# A nanobody against a Flavobacterium AraC family regulator

The target is an AraC family transcriptional regulator from Flavobacterium, or possibly one domain of it.

Target sequence: MKLYLSYNFDKACRTILQEQLDKFNFKYTLEGPGIVHFADSMPMHDYKLLQEQLQHYGIEIVDNQKAIMVQKIKGAILAMLAEKDMPQIKISTYLAMQLNENYRTLSNVFNEVCHISIESFIIIQKIEKVKQLLVNESLSLTEISFLMNYSSVAHLSNQFKKITGFNPTVFQKVLQNKRALTNNIN

Starting nanobody sequence: QVQLQESGGGLVQAGGSLRLSCAASGSISSDDDMGWYRQAPGKQRELVAAIARIGRPGYANSVKGRFTISRDNAANTVYLQMNSLKPEDTAVYYCNVGDFYDIDSPSNYWGQGTQVTVSS

The site centered on a target loop running from E83 to K90. Beside it lay helical residues T93, M97 and Q98, and farther along were N102 and Y103. Both chains are numbered sequentially, so nanobody positions do not follow an antibody numbering scheme.

All structures and binding outcomes here were computed, and none was measured by experiment. Each design was made from the incumbent, the best design up to that point, and compared with it.

## CDR2 and CDR3 across the site

R56H+Y59E+Y101R+I103S was predicted to bind more weakly than the starting nanobody. In CDR2, R56 had packed against target D85 and Q88 and hydrogen-bonded to M86 and Q88, while the backbone of Y59 bonded to target Q98. In CDR3, Y101 had rested on target Y103 and R104, and I103 on target N102. The variant had no reliable placement, so the loss could not be traced to any one change.

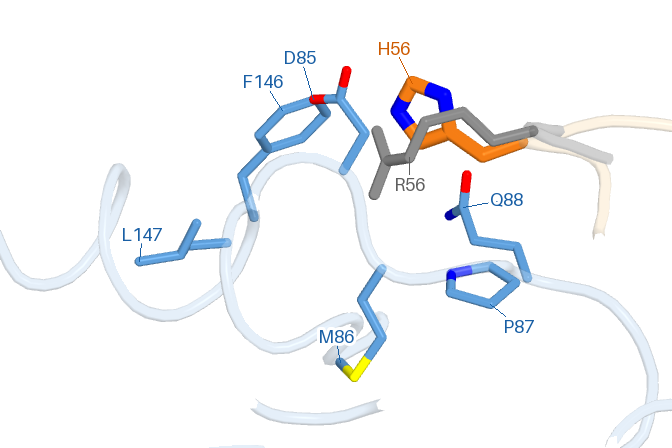
R56H near target D85, M86, P87 and Q88, with the old side chain gray, the new one orange and target residues blue. The close-ups each come from a single predicted structure, whose polar contacts are dashed; a bond that most other predictions lack is treated as absent in the text.

## CDR2 and the target loop

With A52P, predicted affinity increased. The CDR2 alanine had packed against target I89 alone, whereas proline reached both Q88 and I89, and nanobody A50 also came into contact with I89. The compact ring probably added nonpolar surface while steadying the backbone. This design became the incumbent.

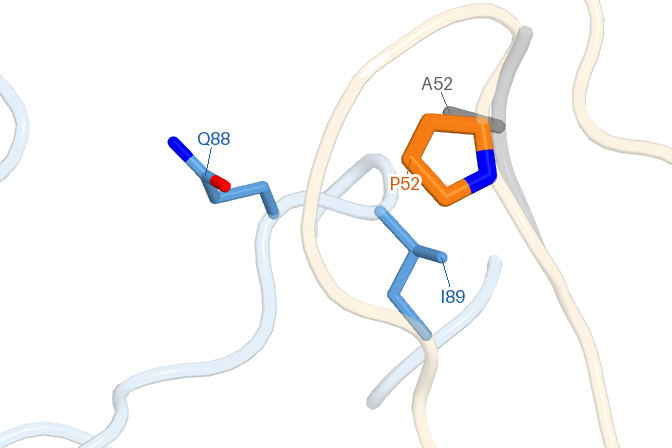
A52P beside target Q88 and I89.

P52L was computed to be strongly unfavorable. The proline's contacts with target Q88 and I89 gave way to an uncertain binding position. Leucine is hydrophobic too, but longer than either alanine or proline, which suggested limited room here. Proline was retained.

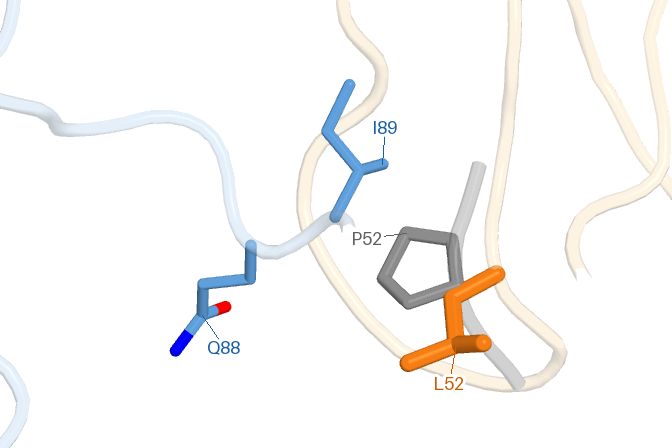
P52L beside target Q88 and I89.

G58S was expected to reduce affinity sharply. This CDR2 glycine had only grazed target P87, I89 and M97, and the serine variant could not be placed with confidence. Even a small side chain may have crowded the junction between the target's loop and helix, or the nanobody may have needed glycine's backbone freedom.

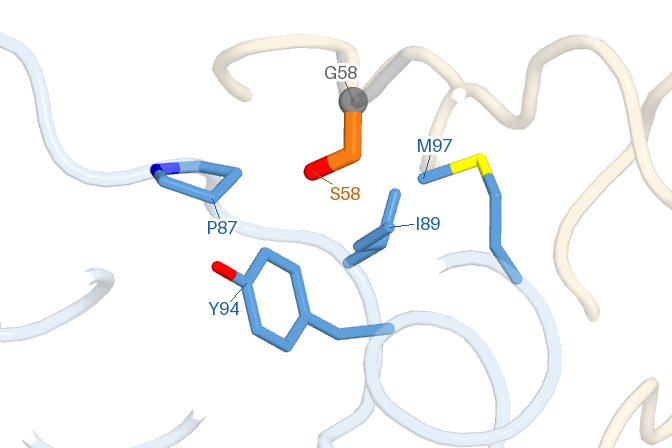
G58S laid onto the earlier pose, near target P87, I89, Y94 and M97.

After G55W, predicted binding was much weaker. Also in CDR2, G55 had made only glancing contact with target Q88, and no dependable complex emerged with tryptophan. Replacing glycine may have disturbed the turn that presented neighboring R56 to the target. The incumbent remained the A52P design.

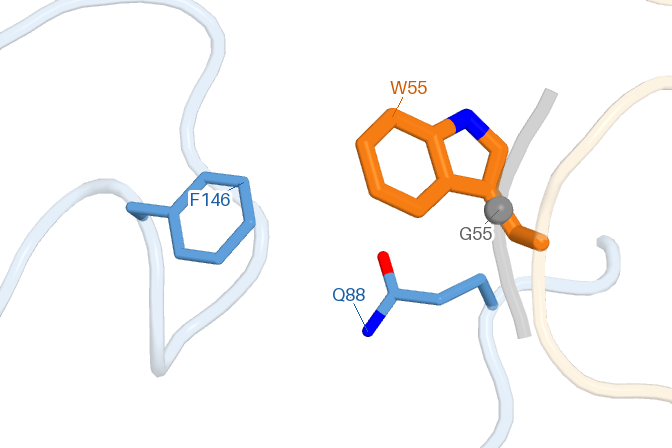
G55W near target Q88 and F146.

## CDR3 and the helical surface

F100M+Y101D+I103L+S105D, all in CDR3, was predicted to bind more tightly. M100 packed on target T93, as phenylalanine had. Y101 had packed and formed backbone hydrogen bonds with target Y103 and R104; D101 kept the Y103 contacts, gave up R104, and both packed against and hydrogen-bonded to target S92. A short carboxylate is a good partner for a serine hydroxyl.

L103 preserved the backbone bond to target N102 and added packing against target N100 and E101, while D105 made no lasting contact. Elsewhere, nanobody D33 lost its hold on target T93. The new contacts plausibly outweighed these losses, although no single change could be credited. All four were carried into the new incumbent.

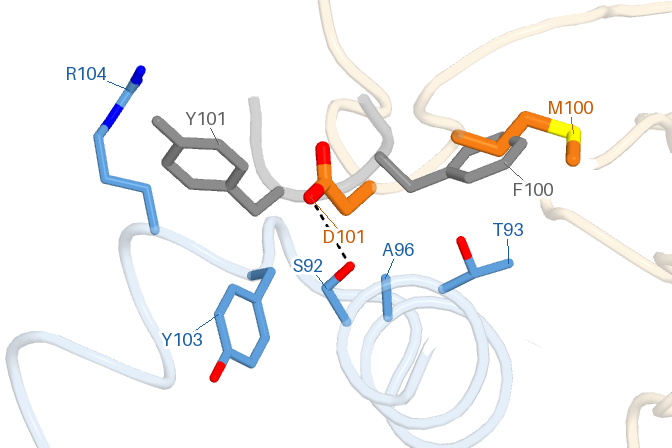
Y101D and F100M with target S92, T93, A96, Y103 and R104.

For G55S+Y59S+D101E+D104G, predicted affinity decreased greatly. The changes replaced the CDR2 glycine near target Q88 and the tyrosine whose backbone bonded to target Q98. They also lengthened the acid facing target S92 and removed D104, which had hydrogen-bonded to target N102. With no trustworthy model of the complex, these effects could not be separated.

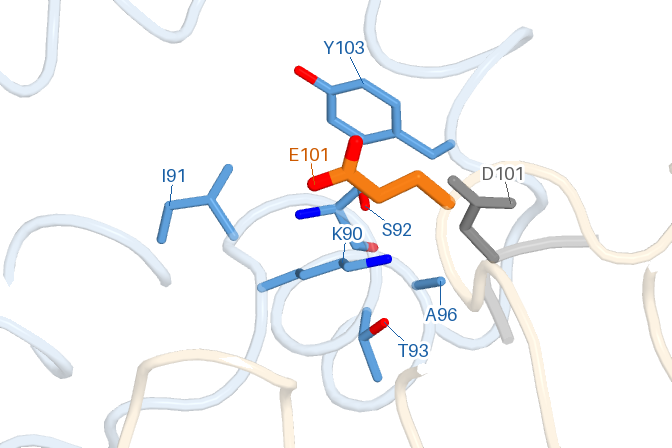
D101E laid onto the earlier pose, near target K90, S92, T93 and Y103.

## CDR2 and CDR1 around I89 and K90

P57I was predicted to bind far more weakly. This CDR2 proline had only brushed target P87 and I89, yet the isoleucine variant lacked a convincing bound arrangement. Such light contact did not explain the loss; the proline may instead have held the shape of CDR2.

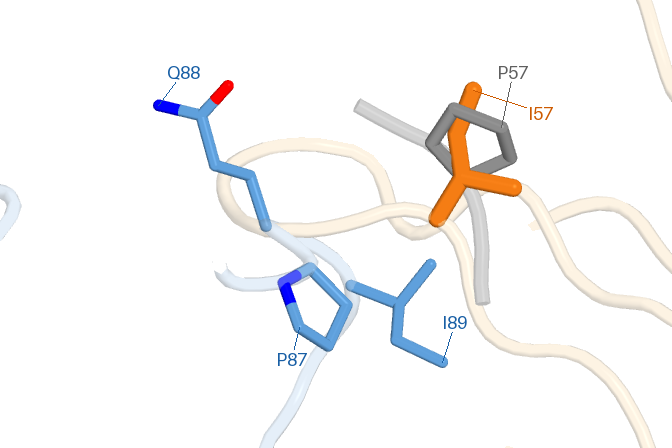
P57I laid onto the earlier pose, beside target P87, Q88 and I89.

D31Y left predicted affinity essentially unchanged. In the incumbent, this CDR1 aspartate lay at the very edge of contact with target K90, and tyrosine made no persistent contact. The position appeared peripheral enough to accept a very different side chain. The incumbent kept D31.

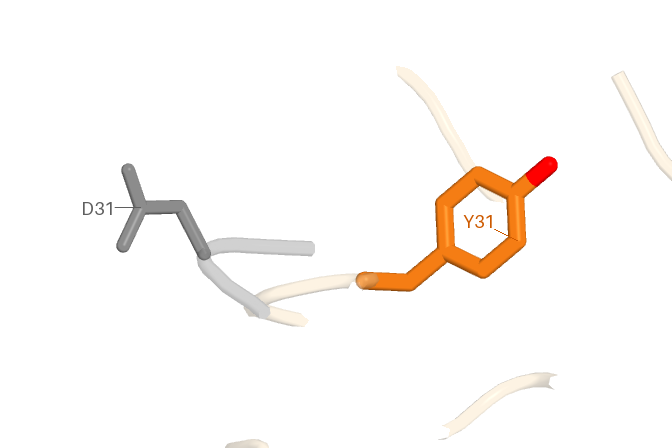
D31Y, with the old binder laid onto the new pose and no target residue close enough to draw.

## The three CDRs along the central stretch

P52A+M100F+D101Y+P106D was computed to be highly unfavorable. It restored the starting residues at positions that faced target Q88 and I89 (52), T93 (100), and S92 and Y103 (101). It also replaced a CDR3 proline that had no steady target contact. No clear pose resulted. Undoing earlier changes probably contributed, but losing P106 may also have altered the loop.

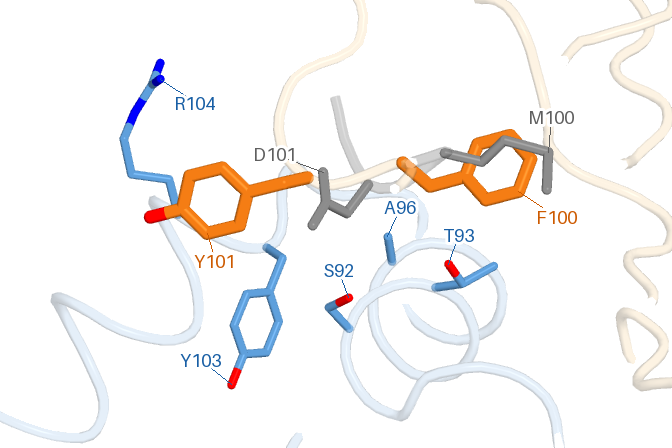
D101Y and M100F laid onto the earlier pose, near target S92, T93, Y103 and R104.

Predicted binding was much weaker for D31S+D32N+D33S+L103F. In CDR1, D31 and D32 had only skirted target K90, but D33 had packed on target I89 and bonded to the K90 backbone. In CDR3, L103 had lain against target N100 and E101. The variant's position was unresolved. Removing the acidic cluster near a lysine was one plausible cause, and the bulkier phenylalanine another.

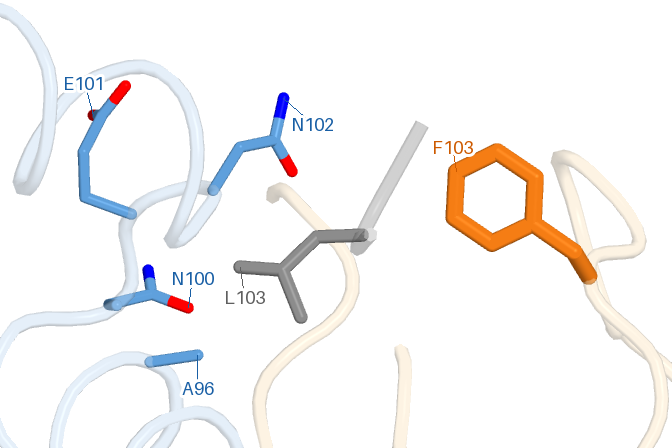
L103F laid onto the earlier pose, near target A96, N100, E101 and N102.

P52L, now tested alongside the revised CDR3, was again expected to reduce affinity greatly. The proline's packing on target Q88 and I89 was once more replaced by no well-defined interface. The same result in both backgrounds supported a local limit on side-chain size or shape.

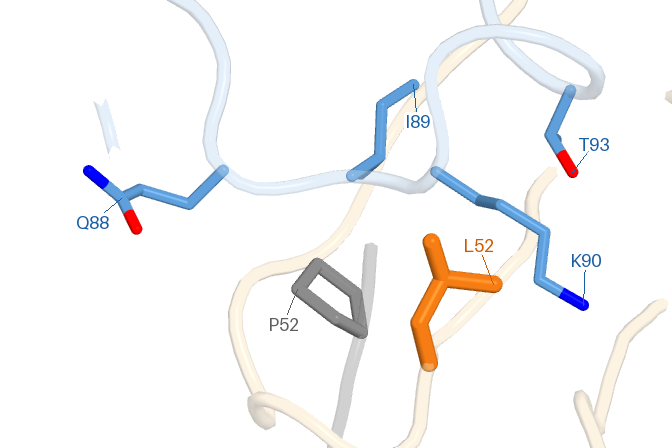
P52L with target Q88, I89, K90 and T93.

With D33L+P52D+D102Q+D104N, predicted affinity decreased steeply. L33 lacked the carboxylate of the residue that had bonded to the target K90 backbone, and D52 put a charge where proline had met nonpolar target I89. In CDR3, D102 had lightly touched target N102, and D104 had hydrogen-bonded to it. The changes near I89 were chemically poor matches, but without a credible pose their role remained an inference.

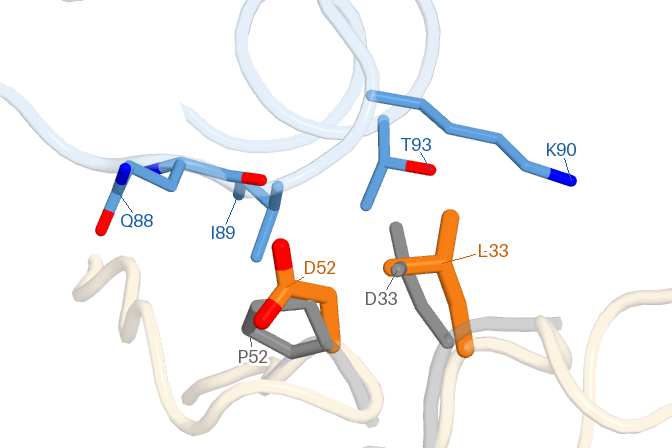
D33L and P52D laid onto the earlier pose, near target Q88, I89, K90 and T93.

## Polar contacts at N102, K90 and T93

D102S was computed to be about neutral. The CDR3 aspartate had scarcely reached target N102, whereas serine hydrogen-bonded to it. An exposed hydrogen bond often yields little because it replaces one to water, which may have been the case here. The change was not carried forward.

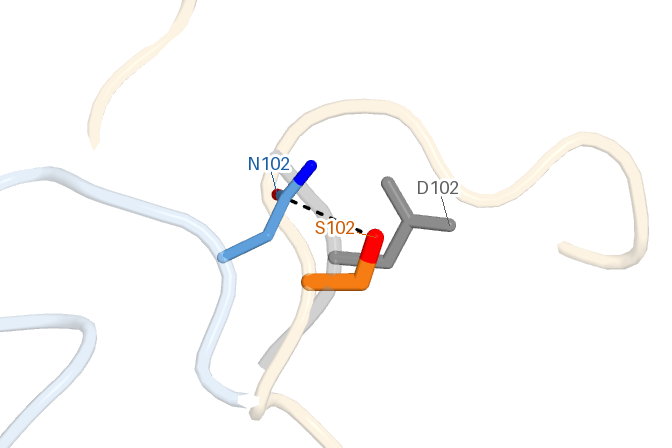
D102S beside target N102.

D33E was expected to enhance affinity. The CDR1 aspartate had packed on target I89 and bonded to the K90 backbone. Glutamate kept both interactions, added packing against target K90 and T93, and restored the T93 hydrogen bond lost when CDR3 changed. Its extra methylene apparently provided the needed reach without altering the charge. This design became the incumbent.

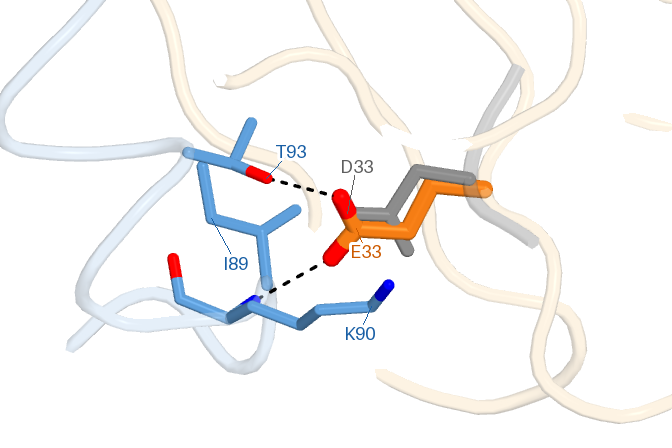
D33E with target I89, K90 and T93.

D31Y+P57M+D101L+D102L was predicted to bind much more weakly. Nanobody D31, P57 and D102 had made only marginal contacts, with target K90, P87 and I89, and N102, respectively. D101 had hydrogen-bonded to target S92, which a leucine side chain cannot do. No secure placement was found. Since D31Y alone had been neutral, the other changes were the likelier causes.

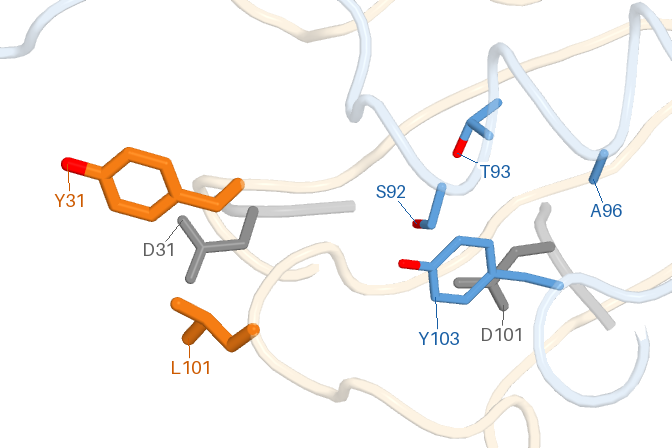
D101L and D31Y laid onto the earlier pose, with target S92, T93, A96 and Y103.

For G58T+D99A+D101S+D104S, predicted binding was far weaker, and the incumbent stood. Threonine added bulk at the CDR2 glycine near target P87, I89 and M97. In CDR3, alanine removed the D99 salt bridge to target K90, while serines replaced the acid bonded to target S92 and another just touching target N102. The complex could not be modelled reliably, leaving several possible causes.

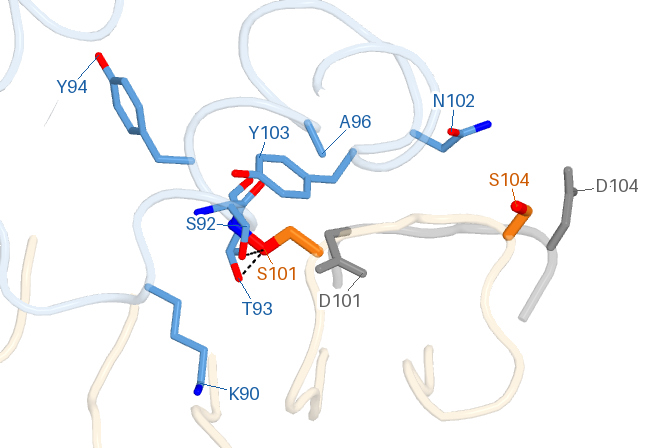
D101S and D104S near target K90, S92, T93, N102 and Y103.

## The interface as a whole

The best design carried D33E+A52P+F100M+Y101D+I103L+S105D. It was predicted to bind far more tightly than the starting nanobody, although its modelled interface was only moderately confident.

Final sequence: QVQLQESGGGLVQAGGSLRLSCAASGSISSDDEMGWYRQAPGKQRELVAAIPRIGRPGYANSVKGRFTISRDNAANTVYLQMNSLKPEDTAVYYCNVGDMDDLDDPSNYWGQGTQVTVSS

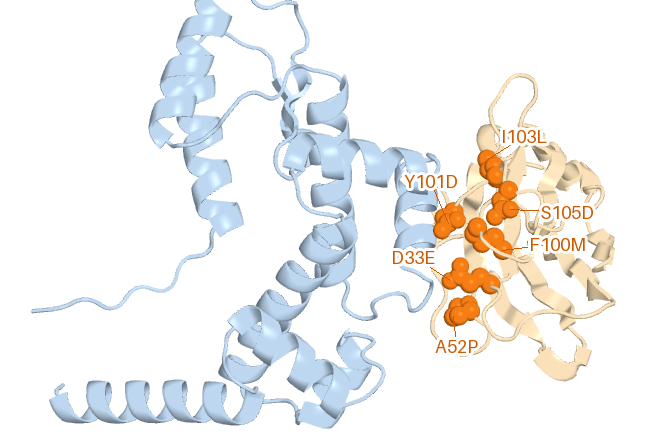
The final complex, with the target pale blue, the nanobody pale orange and side chains that differ from the start shown as orange spheres.

The predictions favored compact nonpolar residues against target I89, supplied by nanobody A50 and P52, and acidic residues around target K90, S92 and T93. Glutamate at nanobody position 33 spanned I89, K90 and T93, D99 paired with K90, and D101 bonded to S92 while contacting target Y103. M100 packed on target T93, and the L103 backbone bonded to target N102. The value of these CDR3 residues was not isolated individually.

Nanobody R56 held target D85, M86 and Q88, and the Y59 backbone bonded to target Q98. The framework also contributed, with L47 on target M97, N61 bonded to target Q98 and K64 paired with target E83.

The predictions argued against leucine at nanobody position 52 and against replacing G55, P57 or G58, despite their slight contacts. Designs that stripped acids from positions 33, 99 or 101 also fared poorly, though always with other changes present. Positions 31 and 102 each tolerated a substitution without a predicted gain. Overall, the models favored keeping the shape of CDR2 while placing acids of suitable length against the stretch from K90 to T93.